# Minibinder designs against an S24 family peptidase

The target is an S24 family peptidase from the Enterobacter cloacae complex.

Target sequence: MNDKLKIVYRPLKELSLDKLFITRPSATYFMKAANTYWRAGITQGALLIVDCSATPCDGSVVVCKLAGEFNIRRFRTHPYKHLESLGGDGRRDRINTDDDDGIFGVILHAVNDMRTMEFDDNPVM

Starting binder sequence: SAIVDQELTLEDGRRYRVTVELFDNGDAEIEYRPLDGDSSQEFSVFLEGGATVEEILRPIQFFNSGITAASLAELRRRLEAALARR

The two are predicted to dock like this:
């Protein structure tokens, strides 16, 4: 069976990452992932494009603060609002307010560095 | 460019180092790391063009909600002075 790569690229003289990925530059931060977040496909060292003006929806990956510490979690609305772990520990931390004071911003894109990326062959379940 | 490099102290005694580089084109780069161990809490942030003191402080204050008023006031004052020189 051949694995075929479908080429969807055409040369675009005006293509830039800013134009492609950034819709609200004054509310957008670039952050560097300090860890691998397997369940979101984010590898350590990835460039994160974070929009602090965006409202998270179910399934959004967010930069947040939990117990005074930086974290990256998946925002969920069911069965209640909570921040779901993206590592292997299965943690869920309930959010008790519609204000997002524990959420810094929504990660819109992650750009992995494929030269040094290594996925864990035995992900923690 | 101008560099603001400062140790931050939180009310609970934790310490962090913040380095803010302010570029002539208005960009800002923030490096932030804990001094008391856990490197998983290290991050860097880049702000493109026209960065304000408040935009620079937003991630810093968000992640250091217990920063002492003295540390915050010193950081704000130094950022304001550095931006005024551009």

Every structure and binding outcome here is a computed prediction, and none has been measured.

## 1. S44E/T68V

In the starting binder, the first parent, strand residue S44 shares a backbone hydrogen bond with target K32, while loop residue T68 has no lasting target contact. The pair is predicted to be tolerated, leaving affinity about level, and the parent stays. E44 only grazes target F30, M31 and K32, and V68 remains off the interface. The lost backbone bond appears to matter little here.

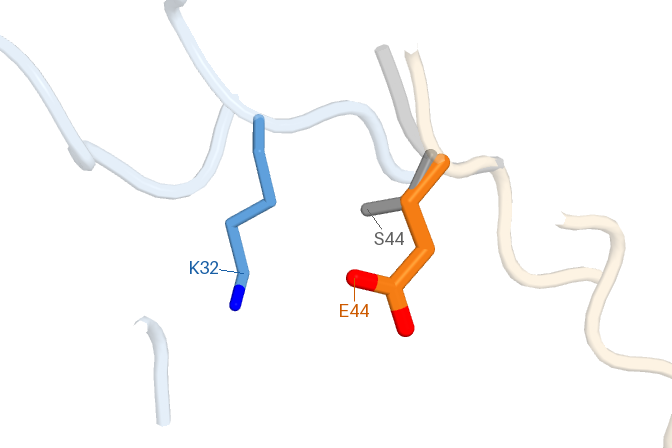
S44E beside target K32, with the old side chain gray, the new one orange and target residues blue. Dashes in these pictures mark polar contacts in a single prediction; a bond that most other predictions lack is treated as absent in the text.

## 2. A2I/F63L

Binder A2 lies away from the target in the first strand, and helix residue F63 rests against target M31, V63, F70 and F104. Predicted affinity increases, and this design becomes the parent. L63 lies against target K65, E69 and F70 instead, and binder F62 now reaches F70 too. The smaller leucine may let its aromatic neighbor settle better, although I2, still without target contact, could also contribute.

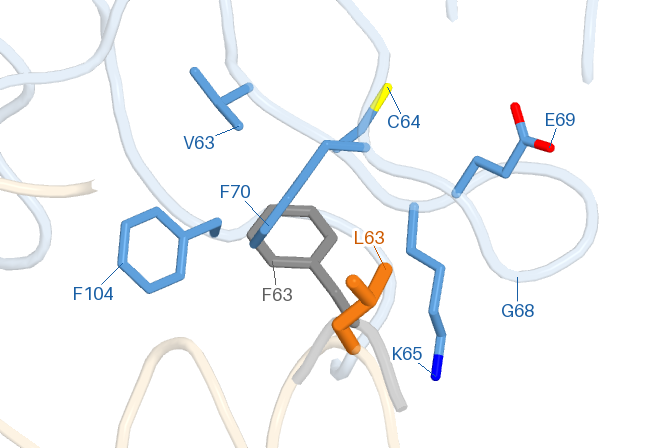
F63L among target V63, C64, K65, G68, E69, F70 and F104.

## 3. R58A/L63F

In the binder helix, R58 hydrogen-bonds to target Y29 and lies along Y29, C52 and F104, while L63 meets target K65, E69 and F70. The combination is predicted to be damaging and is dropped. A58 scarcely reaches Y29 or F104. F63 regains its original contacts, and binder F62 loses target F70. Either removing the long arginine or crowding F62 could explain the decline.

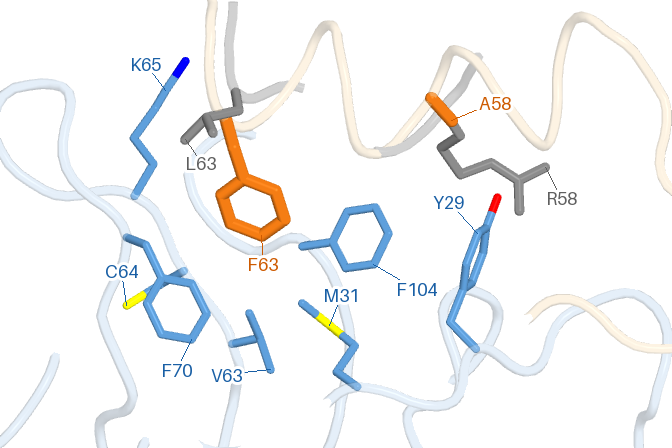
R58A/L63F with target Y29, M31, V63, F70 and F104.

## 4. F62H

The ring of binder F62 sits in a pocket lined by target C64, K65, F70, D101, G102, I103 and F104. Predicted affinity decreases sharply, so the parent is kept. The modelling finds no dependable placement for this binder, leaving no new contacts to interpret. Histidine is smaller and more polar than phenylalanine, and probably suits this largely nonpolar pocket poorly.

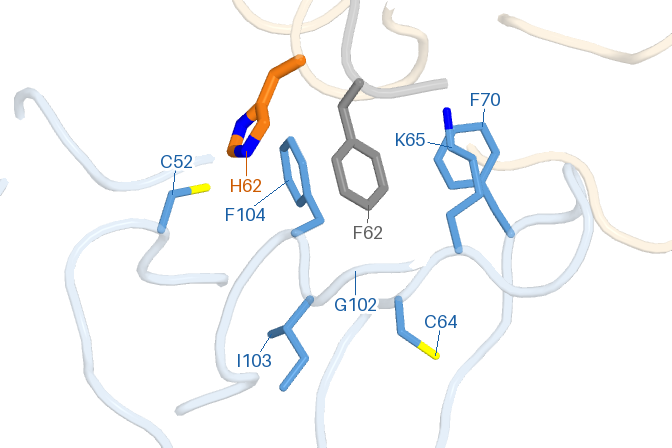
F62H with target C64, K65, F70, G102, I103 and F104.

## 5. E55Q

Binder helix residue E55 touches target S26 and has a backbone hydrogen bond with target Y29. This replacement is predicted to be advantageous and is carried forward. Q55 keeps both contacts and adds a hydrogen bond to the S26 backbone. Unlike glutamate, glutamine can donate a hydrogen bond to a backbone carbonyl, which probably suits this target loop.

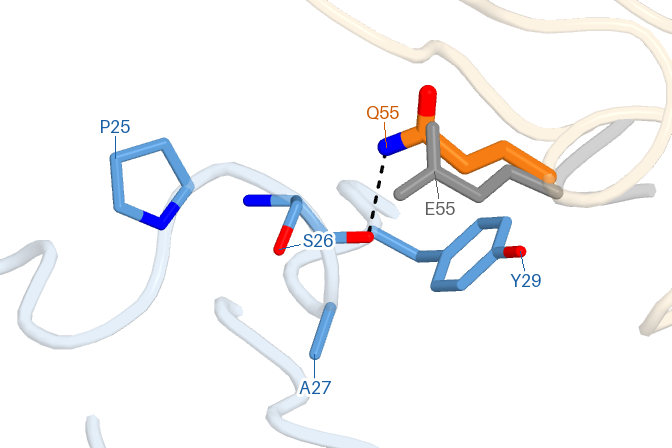
E55Q near target P25, S26, A27 and Y29.

## 6. F43M/F62Y

Binder F43, on the strand facing the target, contacts target F70, and binder F62 fills the pocket beside target F104. With both replaced, predicted affinity decreases, and the parent stands. M43 touches target M31 and F70. Y62 gains hydrogen bonds to the backbone of target K65, G102 and F104 but loses F70. Those bonds may not repay the cost of burying a hydroxyl, though M43 could be responsible instead.

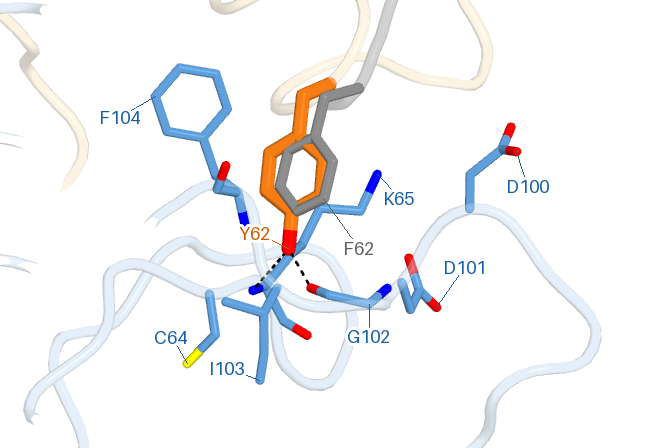
F62Y with target C64, K65, G102, I103 and F104.

## 7. L10A/S44E

Neither L10, in the binder's first strand, nor S44 has a persistent target contact in this parent. The result is an increase in predicted affinity, and both replacements are kept. A10 stays off the interface, E44 just brushes target F30 and M31, and binder V45 recovers a contact with target Y29. These small shifts do not clearly explain the gain. S44E made no evident difference alongside T68V, so it cannot simply be credited.

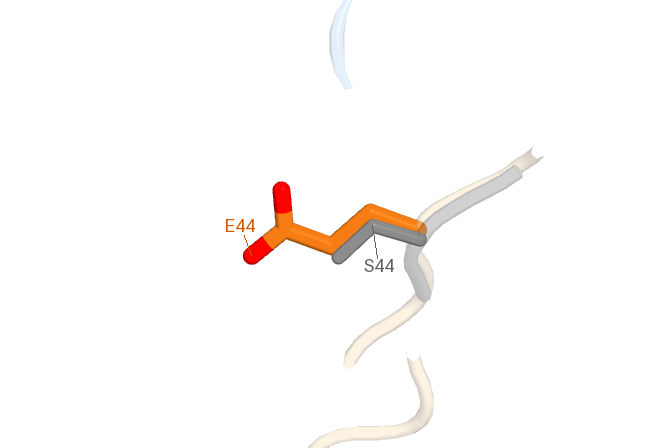
S44E, with no target residue near enough to be drawn.

## 8. F43L/Q55L

Binder F43 leans on target F70, and binder Q55 hydrogen-bonds to the backbone of target S26. The design is predicted to be strongly damaging and is set aside. L43 still reaches F70 and L55 still touches S26, but leucine has no side-chain group to form the hydrogen bond. Losing that bond is a plausible cause, as is losing the aromatic ring at 43.

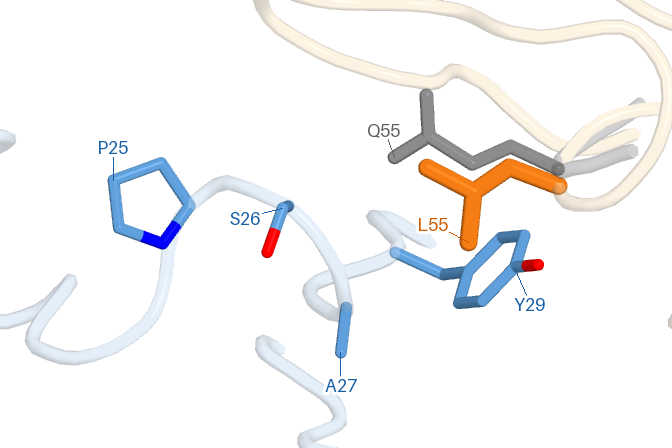
Q55L near target P25, S26, A27 and Y29.

## 9. S40K/F62D

Binder loop residue S40 hydrogen-bonds to target E69, while binder F62 occupies its pocket. Predicted affinity decreases greatly, and neither replacement is retained. The binder shifts on the target, K40 finds no steady partner, and D62 keeps only target F104. A short, charged side chain in a nonpolar pocket is the likeliest problem, although the lost bond to E69 may add to it.

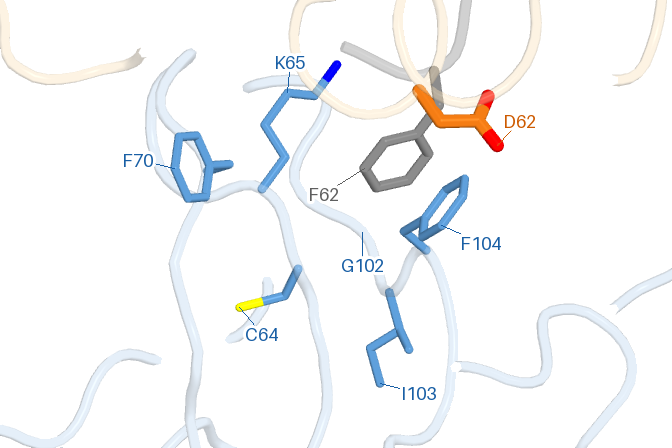
F62D with target C64, K65, F70, G102, I103 and F104.

## 10. F62Y/L63M

In the binder helix, F62 fills the pocket and L63 covers neighboring target K65, E69 and F70. Changing both is predicted to be damaging, so the parent remains. M63 touches the same residues as leucine, and Y62 keeps the pocket contacts while again adding backbone hydrogen bonds. Binder S40 loses its bond to E69. Tyrosine has now appeared in two designs predicted to be weaker, which suggests its hydroxyl is unhelpful, though neither isolates it.

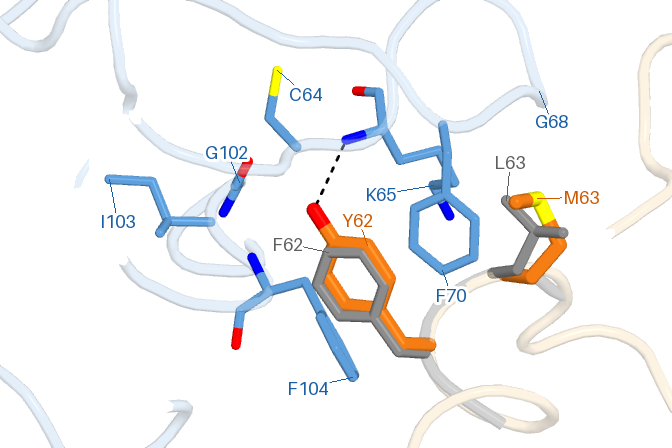
F62Y/L63M with target C64, K65, F70, G102, I103 and F104.

## 11. E48V/F62K

Binder loop residue E48 sits near the like-charged target D18, and binder F62 is in the pocket. There is a large decrease in predicted affinity, and the design is discarded. V48 removes the charge pairing and touches target F30. K62 forms a salt bridge with target D100 but gives up C64, K65 and F70. The electrostatic gains apparently cannot make up for the missing ring.

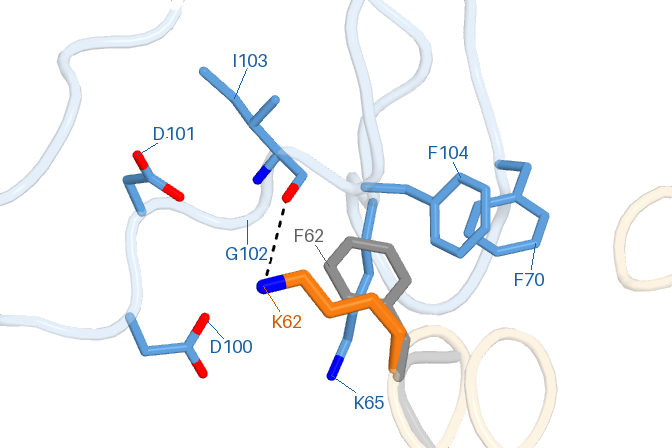
F62K with target K65, F70, D100, G102, I103 and F104.

## 12. F43Y

Binder F43 lies against the ring of target F70. Adding a hydroxyl is predicted to be damaging, and phenylalanine stays. Y43 keeps the F70 contact, and binder Q41 newly touches target G68, so the contacts offer no clear explanation. The hydroxyl gains no hydrogen bond to the target and may carry a desolvation cost.

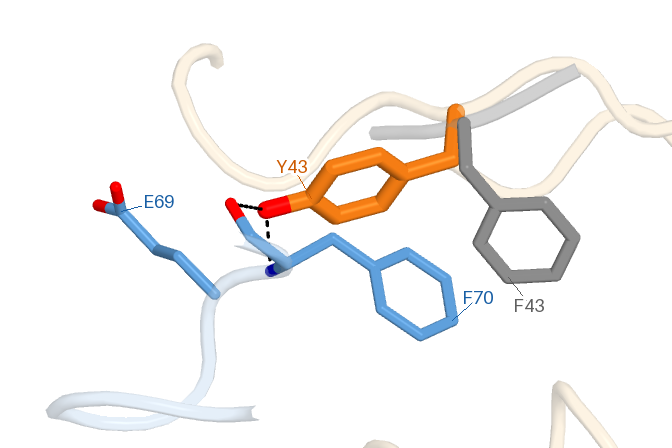
F43Y beside target E69 and F70.

## 13. E48D/L63F

Binder E48 is close to target D18, and binder L63 spans target K65, E69 and F70. Predicted affinity decreases steeply, leaving the parent in place. D48 touches target F30 but still brings a negative charge near D18, while F63 retains only F70. This fits a preference for leucine at 63, though the aspartate may share the blame.

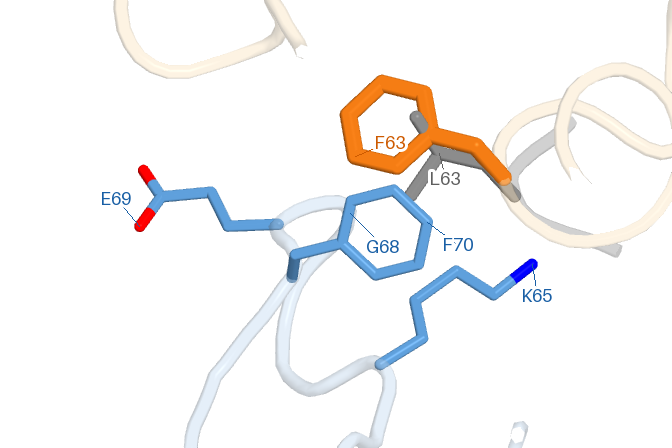
L63F with target K65, G68, E69 and F70.

## 14. L47D/F62V

Binder strand residue L47 rests on target Y29, and binder F62 fills the pocket. These replacements are predicted to be severely damaging and are not adopted. The binder moves, with D47 meeting target S26 and V62 reaching only target F70 and F104. Binder F46 also loses its backbone hydrogen bond with target F30. Weakening two hydrophobic anchors together probably unseats the interface.

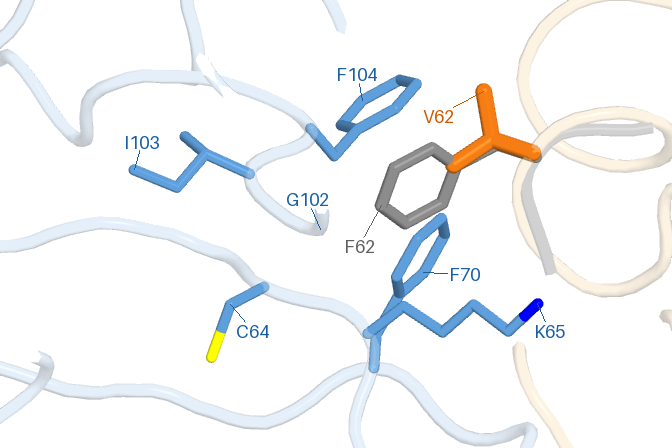
F62V with target C64, K65, F70, G102, I103 and F104.

## 15. E48D/Q55I

Binder E48 neighbors target D18, and binder Q55 bonds to the backbone of target S26. Predicted affinity decreases markedly, and the parent is unchanged. D48 adds target F30 without relieving the like-charge pairing. I55 contacts target S26 and Y29 but, like leucine, cannot make the side-chain hydrogen bond. That supports a need for a donor at 55, although E48D was also present in an earlier large decline.

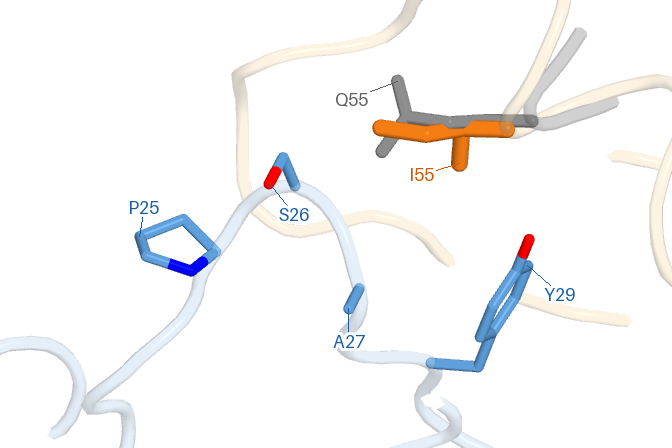
Q55I near target P25, S26, A27 and Y29.

## 16. R58M/P59L

Binder helix residues R58 and P59 both cover target Y29 and F104, and R58 also reaches target C52. The pair is predicted to be highly damaging and is rejected. No reliable bound arrangement emerges, so contacts cannot show why. Methionine lacks arginine's polar tip, and leucine in place of proline may alter the helix or its close fit.

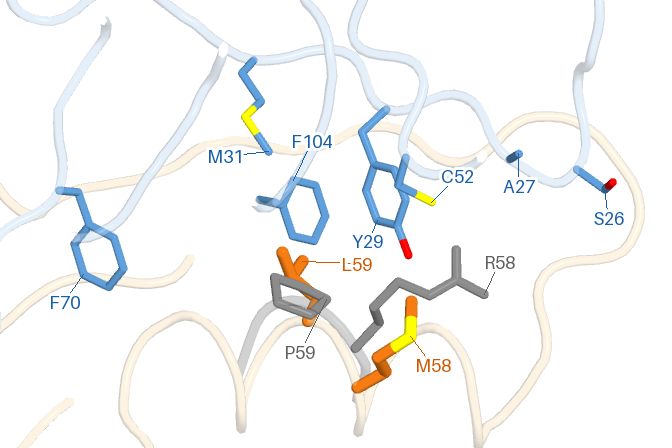
R58M/P59L with target Y29, C52, F70 and F104.

## 17. S40R/L47I

Binder S40 hydrogen-bonds to target E69, and binder L47 contacts target Y29. Together the replacements are predicted to be advantageous, giving a new parent. R40 lies against E69 without the hydrogen bond, and I47 keeps Y29. Binder Q55 gains contact with Y29 and hydrogen bonds to the backbone of target P25 and T28. Isoleucine favors strands and may improve the local fit, while arginine's charge may complement E69, but their effects cannot be separated.

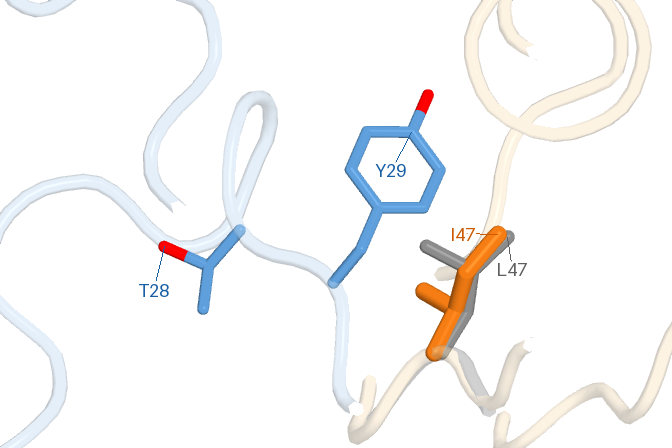
L47I beside target T28 and Y29.

## 18. F62V

Binder F62 contacts target C64, K65, F70, G102, I103 and F104. With this replacement alone, predicted affinity decreases sharply, and the parent is retained. V62 reaches only F104, and binder Q55 and R58 lose some of their interactions with target T28 and Y29. Valine is nonpolar but short, so the pocket appears to need size as well as hydrophobicity.

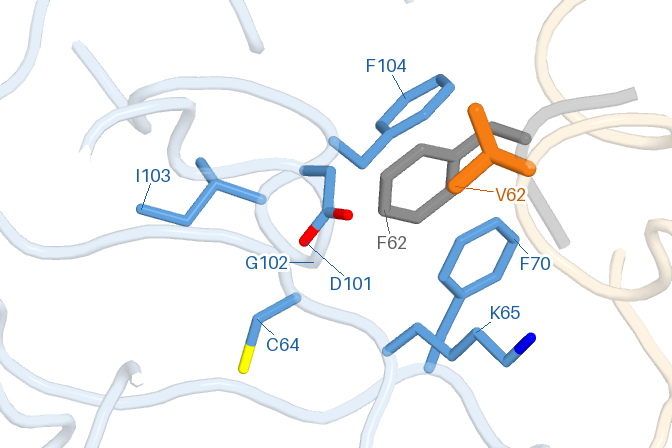
F62V with target C64, K65, F70, G102, I103 and F104.

## What this target wants

Design 17 is the best overall, carrying A2I/L10A/S40R/S44E/L47I/E55Q/F63L. Its interface is modelled with confidence, and its predicted affinity is far above that of the starting binder.

Final binder sequence: SIIVDQELTAEDGRRYRVTVELFDNGDAEIEYRPLDGDSRQEFEVFIEGGATVEQILRPIQFLNSGITAASLAELRRRLEAALARR

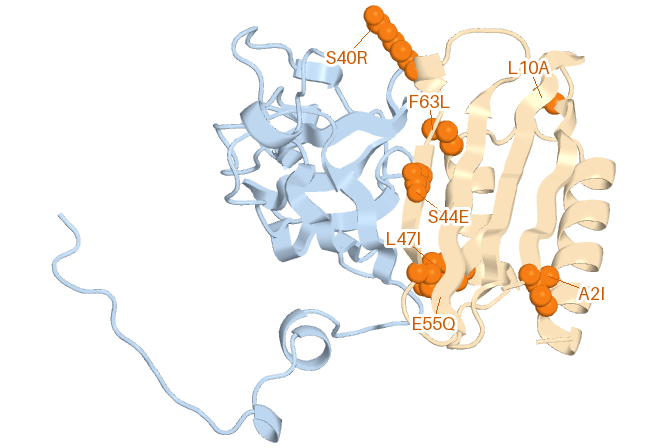
The final complex, with the target pale blue, the binder pale orange and side chains that differ from the start as orange spheres.

The predictions most clearly favor phenylalanine at binder position 62, filling the pocket around target C64, F70 and F104. Histidine and valine each cause a large predicted loss alone, and designs containing aspartate, lysine or tyrosine there also decline, even when they add polar interactions. At 63, leucine fares better than phenylalanine or methionine, though always in paired replacements.

Around target Y29, the predictions favor a neutral hydrogen-bond donor, glutamine, at binder 55 to engage the backbone from target P25 to T28. Binder R58 and P59 cover target Y29 and F104 and are best kept, although neither was tested alone.

Along the binder strand, the favored pattern is nonpolar: F43 against target F70, V45 and I47 against target Y29, and F46 paired through its backbone with target F30. At the edge, binder R40 sits by target E69. Binder D38 and E48 remain near the like charges of target E69 and D18, and whether relieving those pairings would help is unresolved. The changes to avoid, on these predictions, are a smaller or more polar side chain at 62, a hydroxyl on F43, and probably a purely nonpolar side chain at 55.